The target is a bacterial SnoaL-like domain-containing protein.

Target sequence: MSDPVDRYLAAWNETDPARRRDLVAETFAPDCRYVDPLIDATGRDALDAAIAGAQRQIGALFPGSPLRPLGTPETHHDVVRFRWAITPDGTEPAVIGSDVLTLDDRGLITSVIGFFDRFPAAAG

Starting minibinder sequence: NKPMTDEDREVKIIHFVSIIAVMEYGDREAFEELKEAFKLIKAKPDVYGEEIIGFFEQQYNFAKRRIQ

All structures and binding outcomes here are computed, not measured.

The first design, I52L+Q59R, is predicted to bind worse than the start. On binder helix 3, Ile52 originally rests against target Gly53 and Arg56, and Gln59 hydrogen-bonds to target Gln57. The variant cannot be placed reliably on the target, so its contacts offer no explanation. The start remains the best design so far.

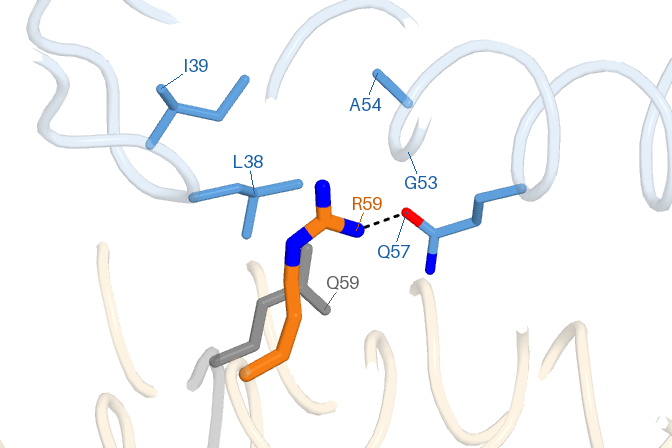
Q59R near target Leu38, Ile39 and Gln57, with the old side chain gray, the new one orange and target residues blue. Here and below, any dashes link polar atoms that lie close in one sampled model; only those that persist from model to model count as bonds in the text.

Introduced into the starting binder, F55L is a predicted setback. Phe55, on helix 3, covers target Ile39, Gly53, Ala54 and Gln57. Leucine may be too small to span that patch, though there is no trustworthy model to check. Phe55 stays.

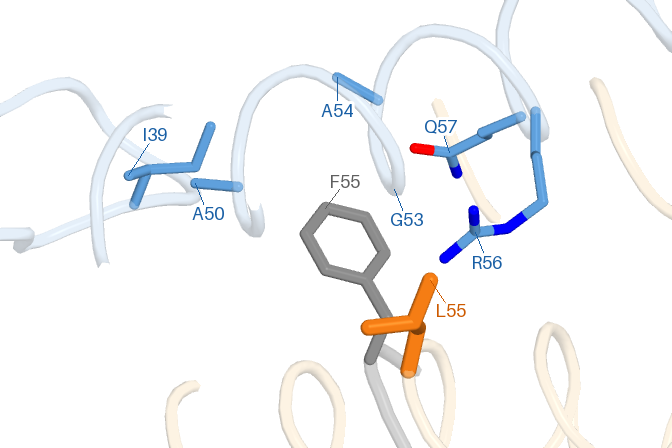
F55L beside target Ile39, Gly53, Ala54 and Gln57.

Next is I13L, and modelled binding is greatly enhanced. On binder helix 1, Ile13 touches only target Leu61, whereas leucine also reaches Pro120. Binder Lys12 gains contact with target Leu61, and binder Phe16 with target Phe62 and Val95. Moving the side chain's branch away from the backbone probably helps the helix settle against this hydrophobic surface. This becomes the best design so far, and the base for further substitutions.

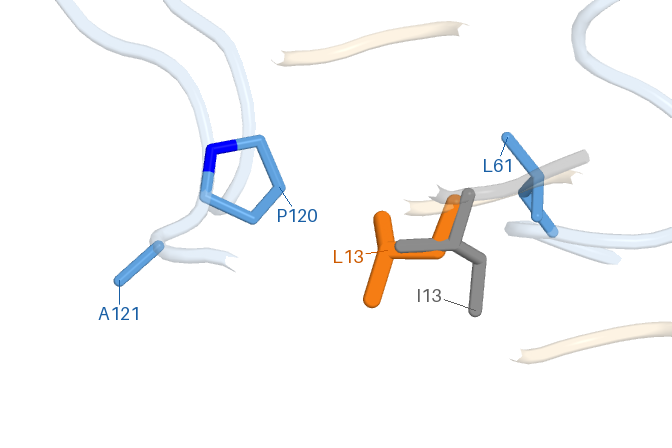
I13L beside target Leu61, Pro120 and Ala121.

With I52L+Q59N added, affinity is expected to fall sharply. Leu52 keeps target Gln57 but loses isoleucine's contact with Arg56. Asn59, one carbon shorter than glutamine, still hydrogen-bonds to target Gln57 but no longer reaches Leu38. Either loss could matter, and the pair is dropped.

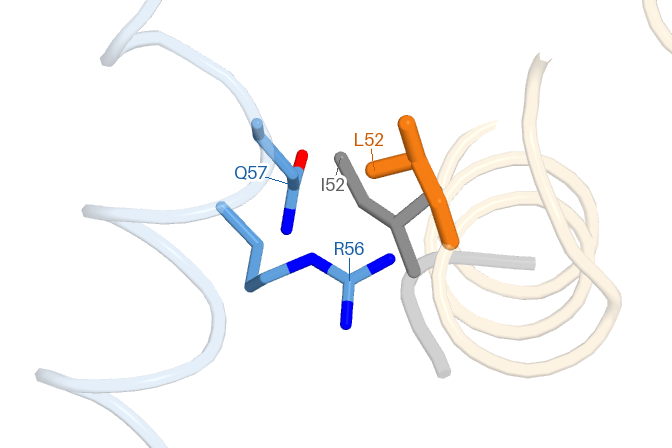
I52L beside target Arg56 and Gln57.

With R9M+F16Y in place, the design is predicted to bind far worse, and no dependable bound structure emerges. Binder Arg9 only grazes target Ala60 and Leu61, while Phe16 sits among target Gln57, Ile58, Leu61, Phe62 and Val95. Burying a hydroxyl in that mostly nonpolar site could be costly, but the two substitutions cannot be separated. Neither is kept.

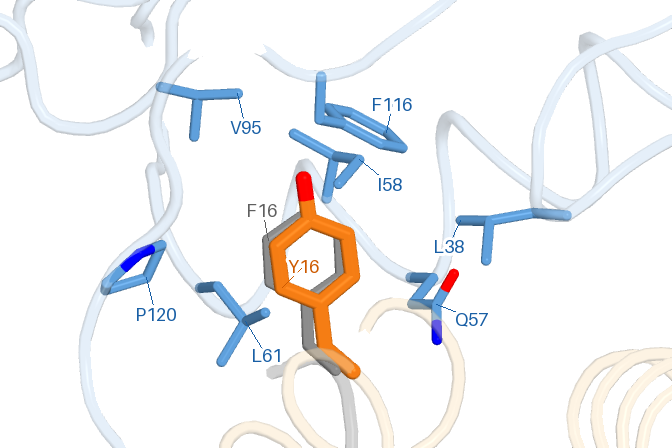
F16Y among target Gln57, Ile58, Leu61 and Val95.

Introducing K12L+E24Q raises predicted binding. Both sit on helix 1. Leu12 keeps target Leu61, giving up lysine's contact with Gln57 and its hydrogen bond to the Arg56 backbone. Gln24 retains glutamate's contact with target Pro37 and hydrogen bond to the Phe116 backbone, and now also lies against Phe115 and Phe116. A neutral amide may suit those aromatic surroundings better than a charge, although either substitution could drive the gain. Both join I13L in the best design so far.

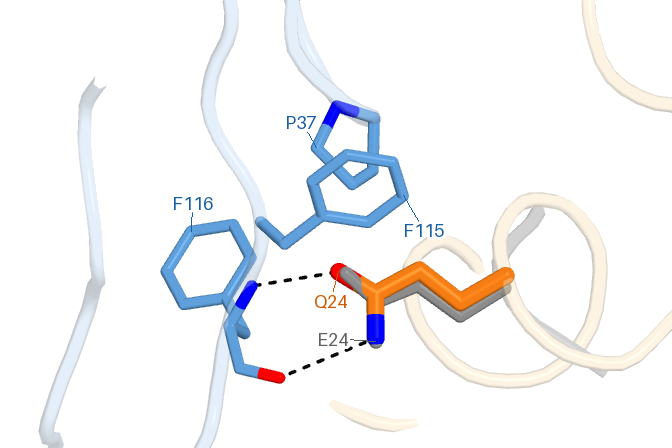
E24Q beside target Pro37, Phe115 and Phe116.

For L12Y+F62K, the computed verdict is weaker binding. Tyr12 extends beyond target Leu61 to Gln57 and Ala60. On binder helix 3, Lys62 trades the phenyl ring's packing against target Leu38, Ile39 and Asp40 for a hydrogen bond to the Leu38 backbone. The lost packing may outweigh the additions, and neither substitution is kept.

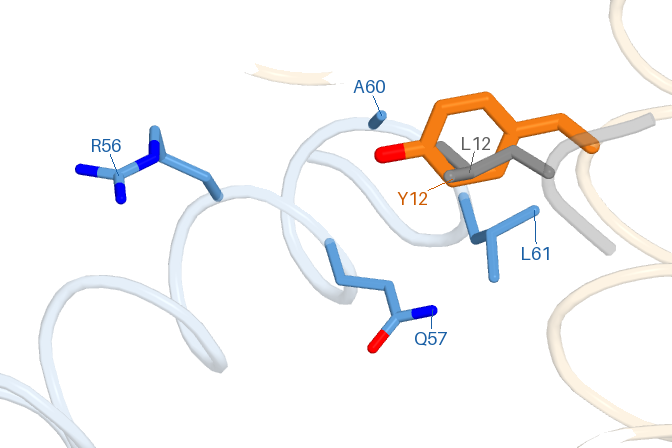
L12Y beside target Gln57, Ala60 and Leu61.

Made in the best design so far, L12V+Q24I is a large setback for predicted binding. Val12 keeps target Leu61 and adds Ala60. Ile24 touches target Pro37 and Phe119 but leaves Phe115 and Phe116, and its side chain cannot hydrogen-bond. Losing that polar anchor is a plausible cause, and the pair is set aside.

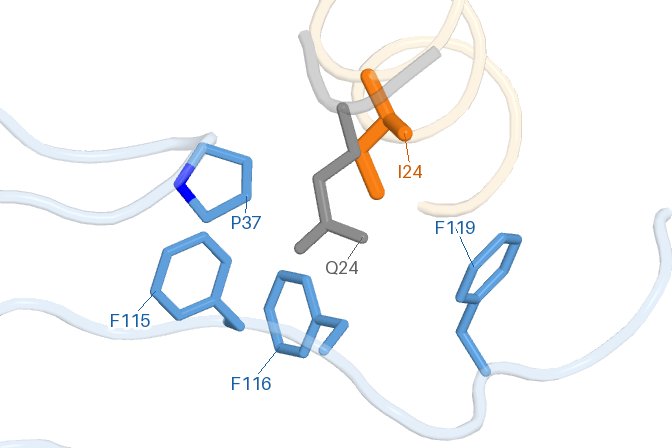
Q24I beside target Pro37, Phe115, Phe116 and Phe119.

Here I19W+F62K is examined, and modelled binding is greatly diminished. Trp19, on helix 1, touches target Leu38 as isoleucine does, finding no new partner for its bulk. Lys62 merely brushes target Asp40. Both designs lacking binder Phe62 do worse, which suggests its ring matters, though neither isolates it. Ile19 and Phe62 stay.

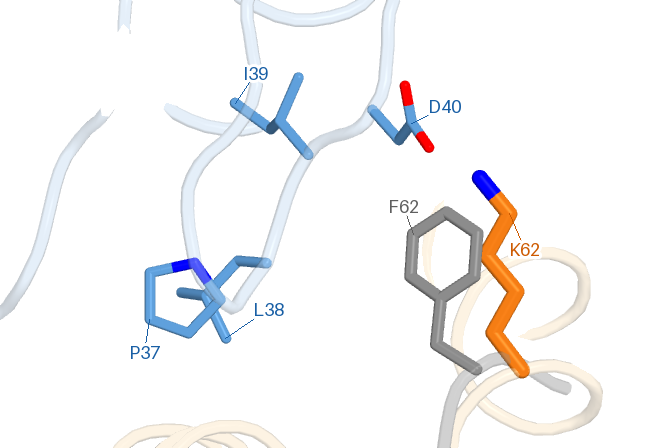
F62K beside target Leu38, Ile39 and Asp40.

With R9K+Q24G, affinity is expected to drop steeply. Lys9, like arginine, only skims target Ala60 and Leu61. Gly24 gives up all of glutamine's steady contacts, and neighboring Tyr25 loses target Phe119. Glycine can also loosen a helix, making it the likelier culprit. Neither carries forward.

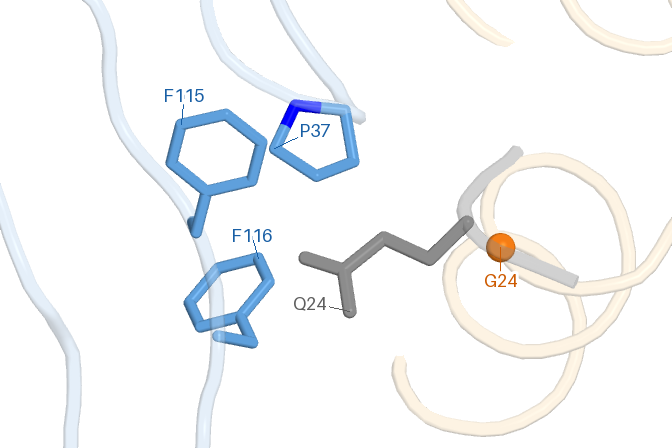
Q24G beside target Pro37, Phe115 and Phe116.

Carrying Q24F+F55A, the design is predicted to bind much worse. Phe24 keeps glutamine's packing partners and adds target Phe119, but forfeits the backbone hydrogen bond. Ala55 leaves the patch of target Ile39, Ala50, Gly53 and Ala54 that the ring covers. Both losses may contribute, and the pair is discarded.

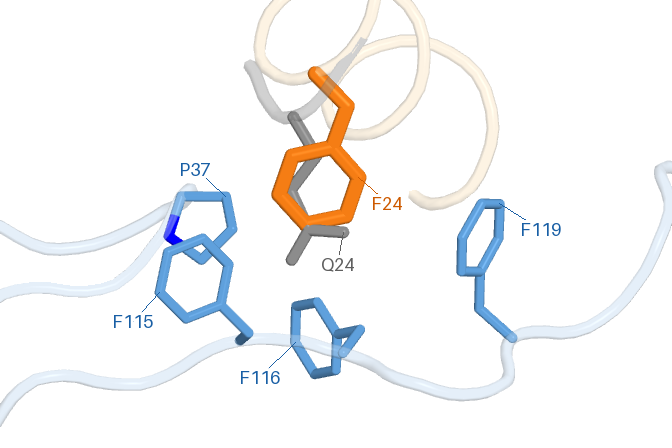
Q24F beside target Pro37, Phe115, Phe116 and Phe119.

Introducing I19A leaves predicted binding about the same. Alanine hardly reaches target Leu38, but binder Phe16 and Ile20 both pick up that residue, perhaps compensating. With no clear gain, Ile19 stays.

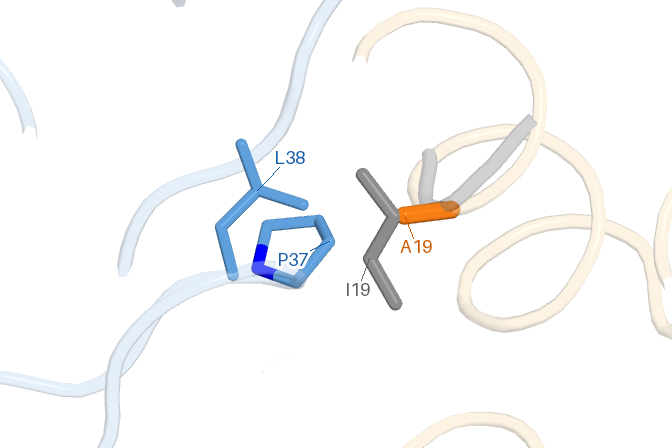
I19A beside target Pro37 and Leu38.

For K2L+E51D, the computed verdict is neutral. Binder position 2 lies in a loop, without lasting target contact either way. On helix 3, Asp51 loses glutamate's packing against target Arg56 but preserves the salt bridge, which may be what counts. The best design so far is unchanged.

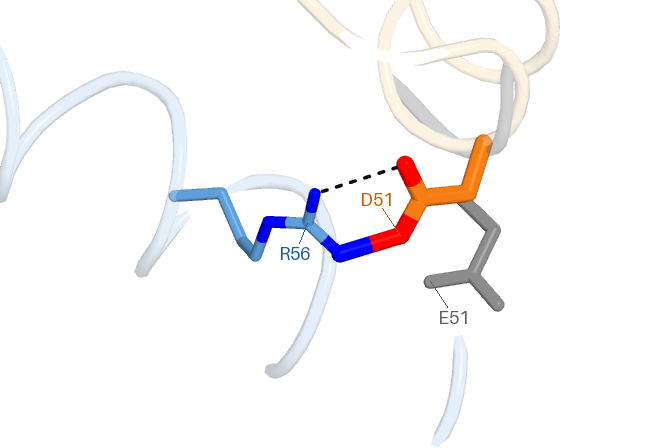
E51D beside target Arg56.

Introduced alone, I20M is a major predicted setback. Ile20, on helix 1, rests on target Phe116 and Phe119. Methionine keeps both and adds Pro37 and Leu38, so the contacts do not readily explain the result. Ordering a more flexible side chain may cost more than it returns. Ile20 stays.

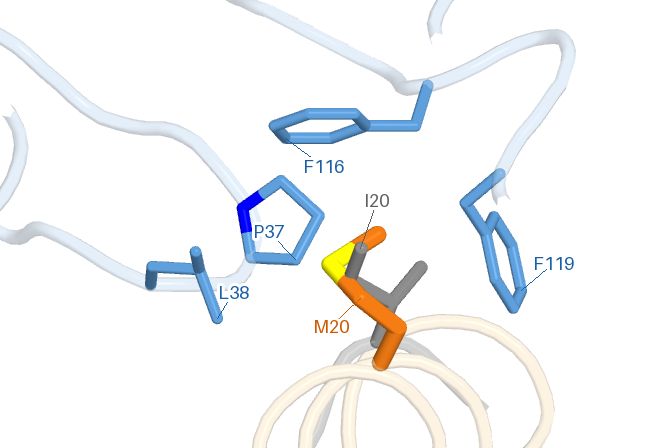
I20M among target Pro37, Leu38, Phe116 and Phe119.

Next is E51W+Q59W, and modelled binding is much diminished. Trp51 exchanges the salt bridge to target Arg56 for contact with Ala52 and Gly53. Trp59 keeps glutamine's packing and backbone hydrogen bond at target Leu38, and also leans on Gln57. Binder Phe55 loses target Ile39 and Ala54, suggesting that the bulky rings unseat helix 3. Neither is kept.

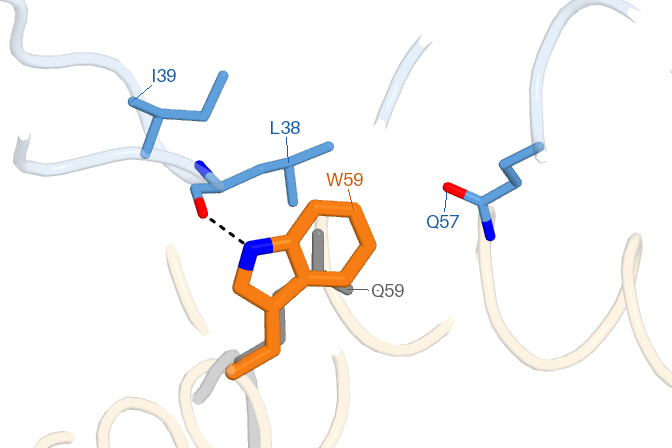
Q59W beside target Leu38, Ile39 and Gln57.

With I52L+F56L, affinity is expected to increase. Both helix 3 positions keep their partners: target Arg56 and Gln57 for Leu52, and target Gln57 for Leu56. Binder Phe16 shifts from target Gln57 to Leu38. The leucines may fit better around Gln57, but the contacts do not settle why, or which one helps. Both enter the best design so far.

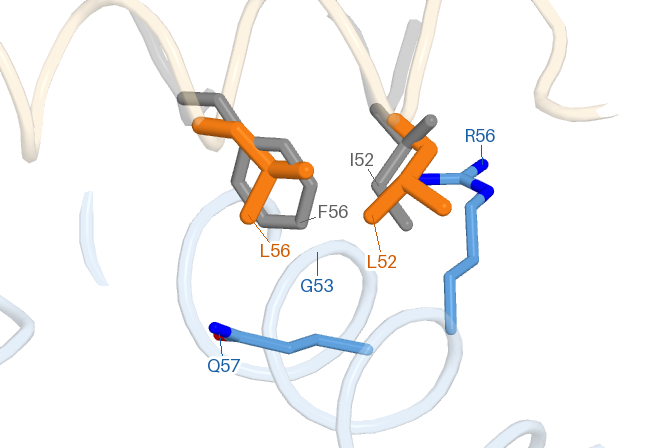
I52L+F56L beside target Gly53, Arg56 and Gln57.

With M23Y+Q24M in place, predicted binding is far worse. Tyr23 touches target Pro37, as methionine does. Met24 reaches only target Phe119, losing Pro37, Phe115, Phe116 and the hydrogen bond. Every replacement of Gln24 loses that bond and fares badly, although always alongside another substitution. This pair is dropped too.

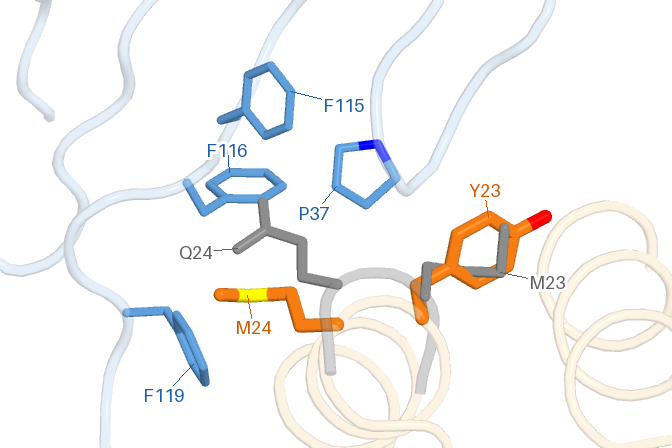
M23Y+Q24M beside target Pro37, Phe115, Phe116 and Phe119.

Introducing I19A+E51D leaves computed binding essentially intact. Ala19 again largely withdraws from target Leu38 as binder Ile20 picks it up, and Asp51 keeps both packing and salt bridge with target Arg56. Both substitutions appear tolerated, but neither is adopted.

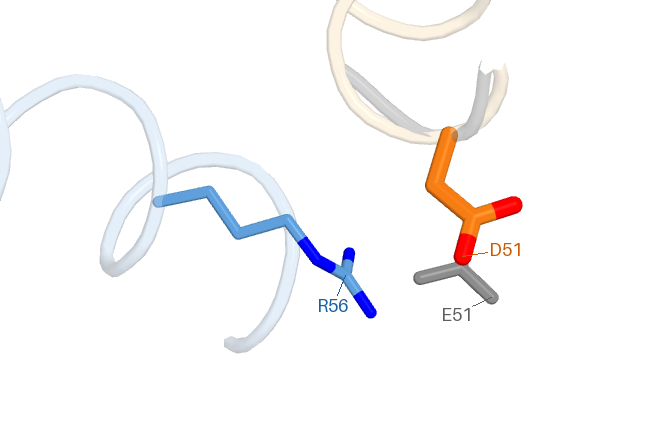
E51D beside target Arg56.

For H15T+M23V, the predicted verdict is neutral. On helix 1, Thr15 loses only histidine's glancing contact with target Gln57, and Val23 still meets target Pro37. Neither position seems to need its original side chain, and the best design so far stands.

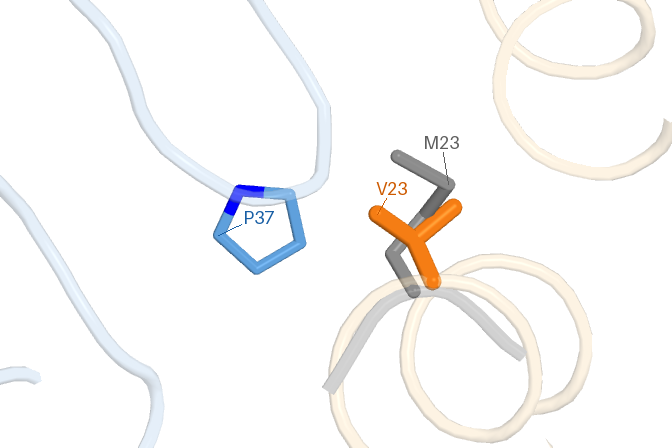
M23V beside target Pro37.

The best design overall carries K12L+I13L+E24Q+I52L+F56L and is predicted to bind far better than the start.

Final sequence: NKPMTDEDREVLLIHFVSIIAVMQYGDREAFEELKEAFKLIKAKPDVYGEELIGFLEQQYNFAKRRIQ

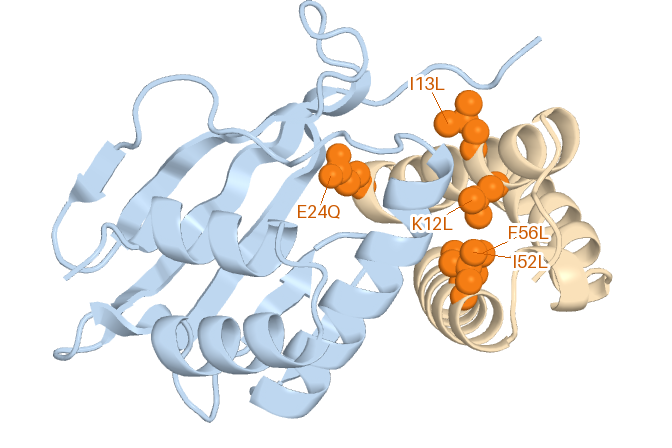
The final complex, with the target pale blue, the binder pale orange and side chains that differ from the start as orange spheres.

The predictions favor a largely hydrophobic face on binder helices 1 and 3, with a few polar anchors. On helix 1, the clearest preferences are leucine over isoleucine at position 13, against target Leu61 and Pro120, and isoleucine over methionine at 20, against target Phe116 and Phe119. Binder Leu12, Phe16 and Val17 extend that nonpolar surface. Paired substitutions point to glutamine at 24, whose neutral amide hydrogen-bonds to the target Phe116 backbone.

On helix 3, the predictions favor phenylalanine at 55 and probably 62, leucines together at 52 and 56, glutamine at 59, and either acidic residue at 51, facing target Arg56. Binder positions 2, 15, 19 and 23 tolerate some change. They disfavor shrinking Phe55 and, less certainly, removing the hydrogen bond at 24 or placing tyrosine at 16, lysine at 62, or tryptophans at 51 and 59. Touching more target residues does not by itself improve predicted binding.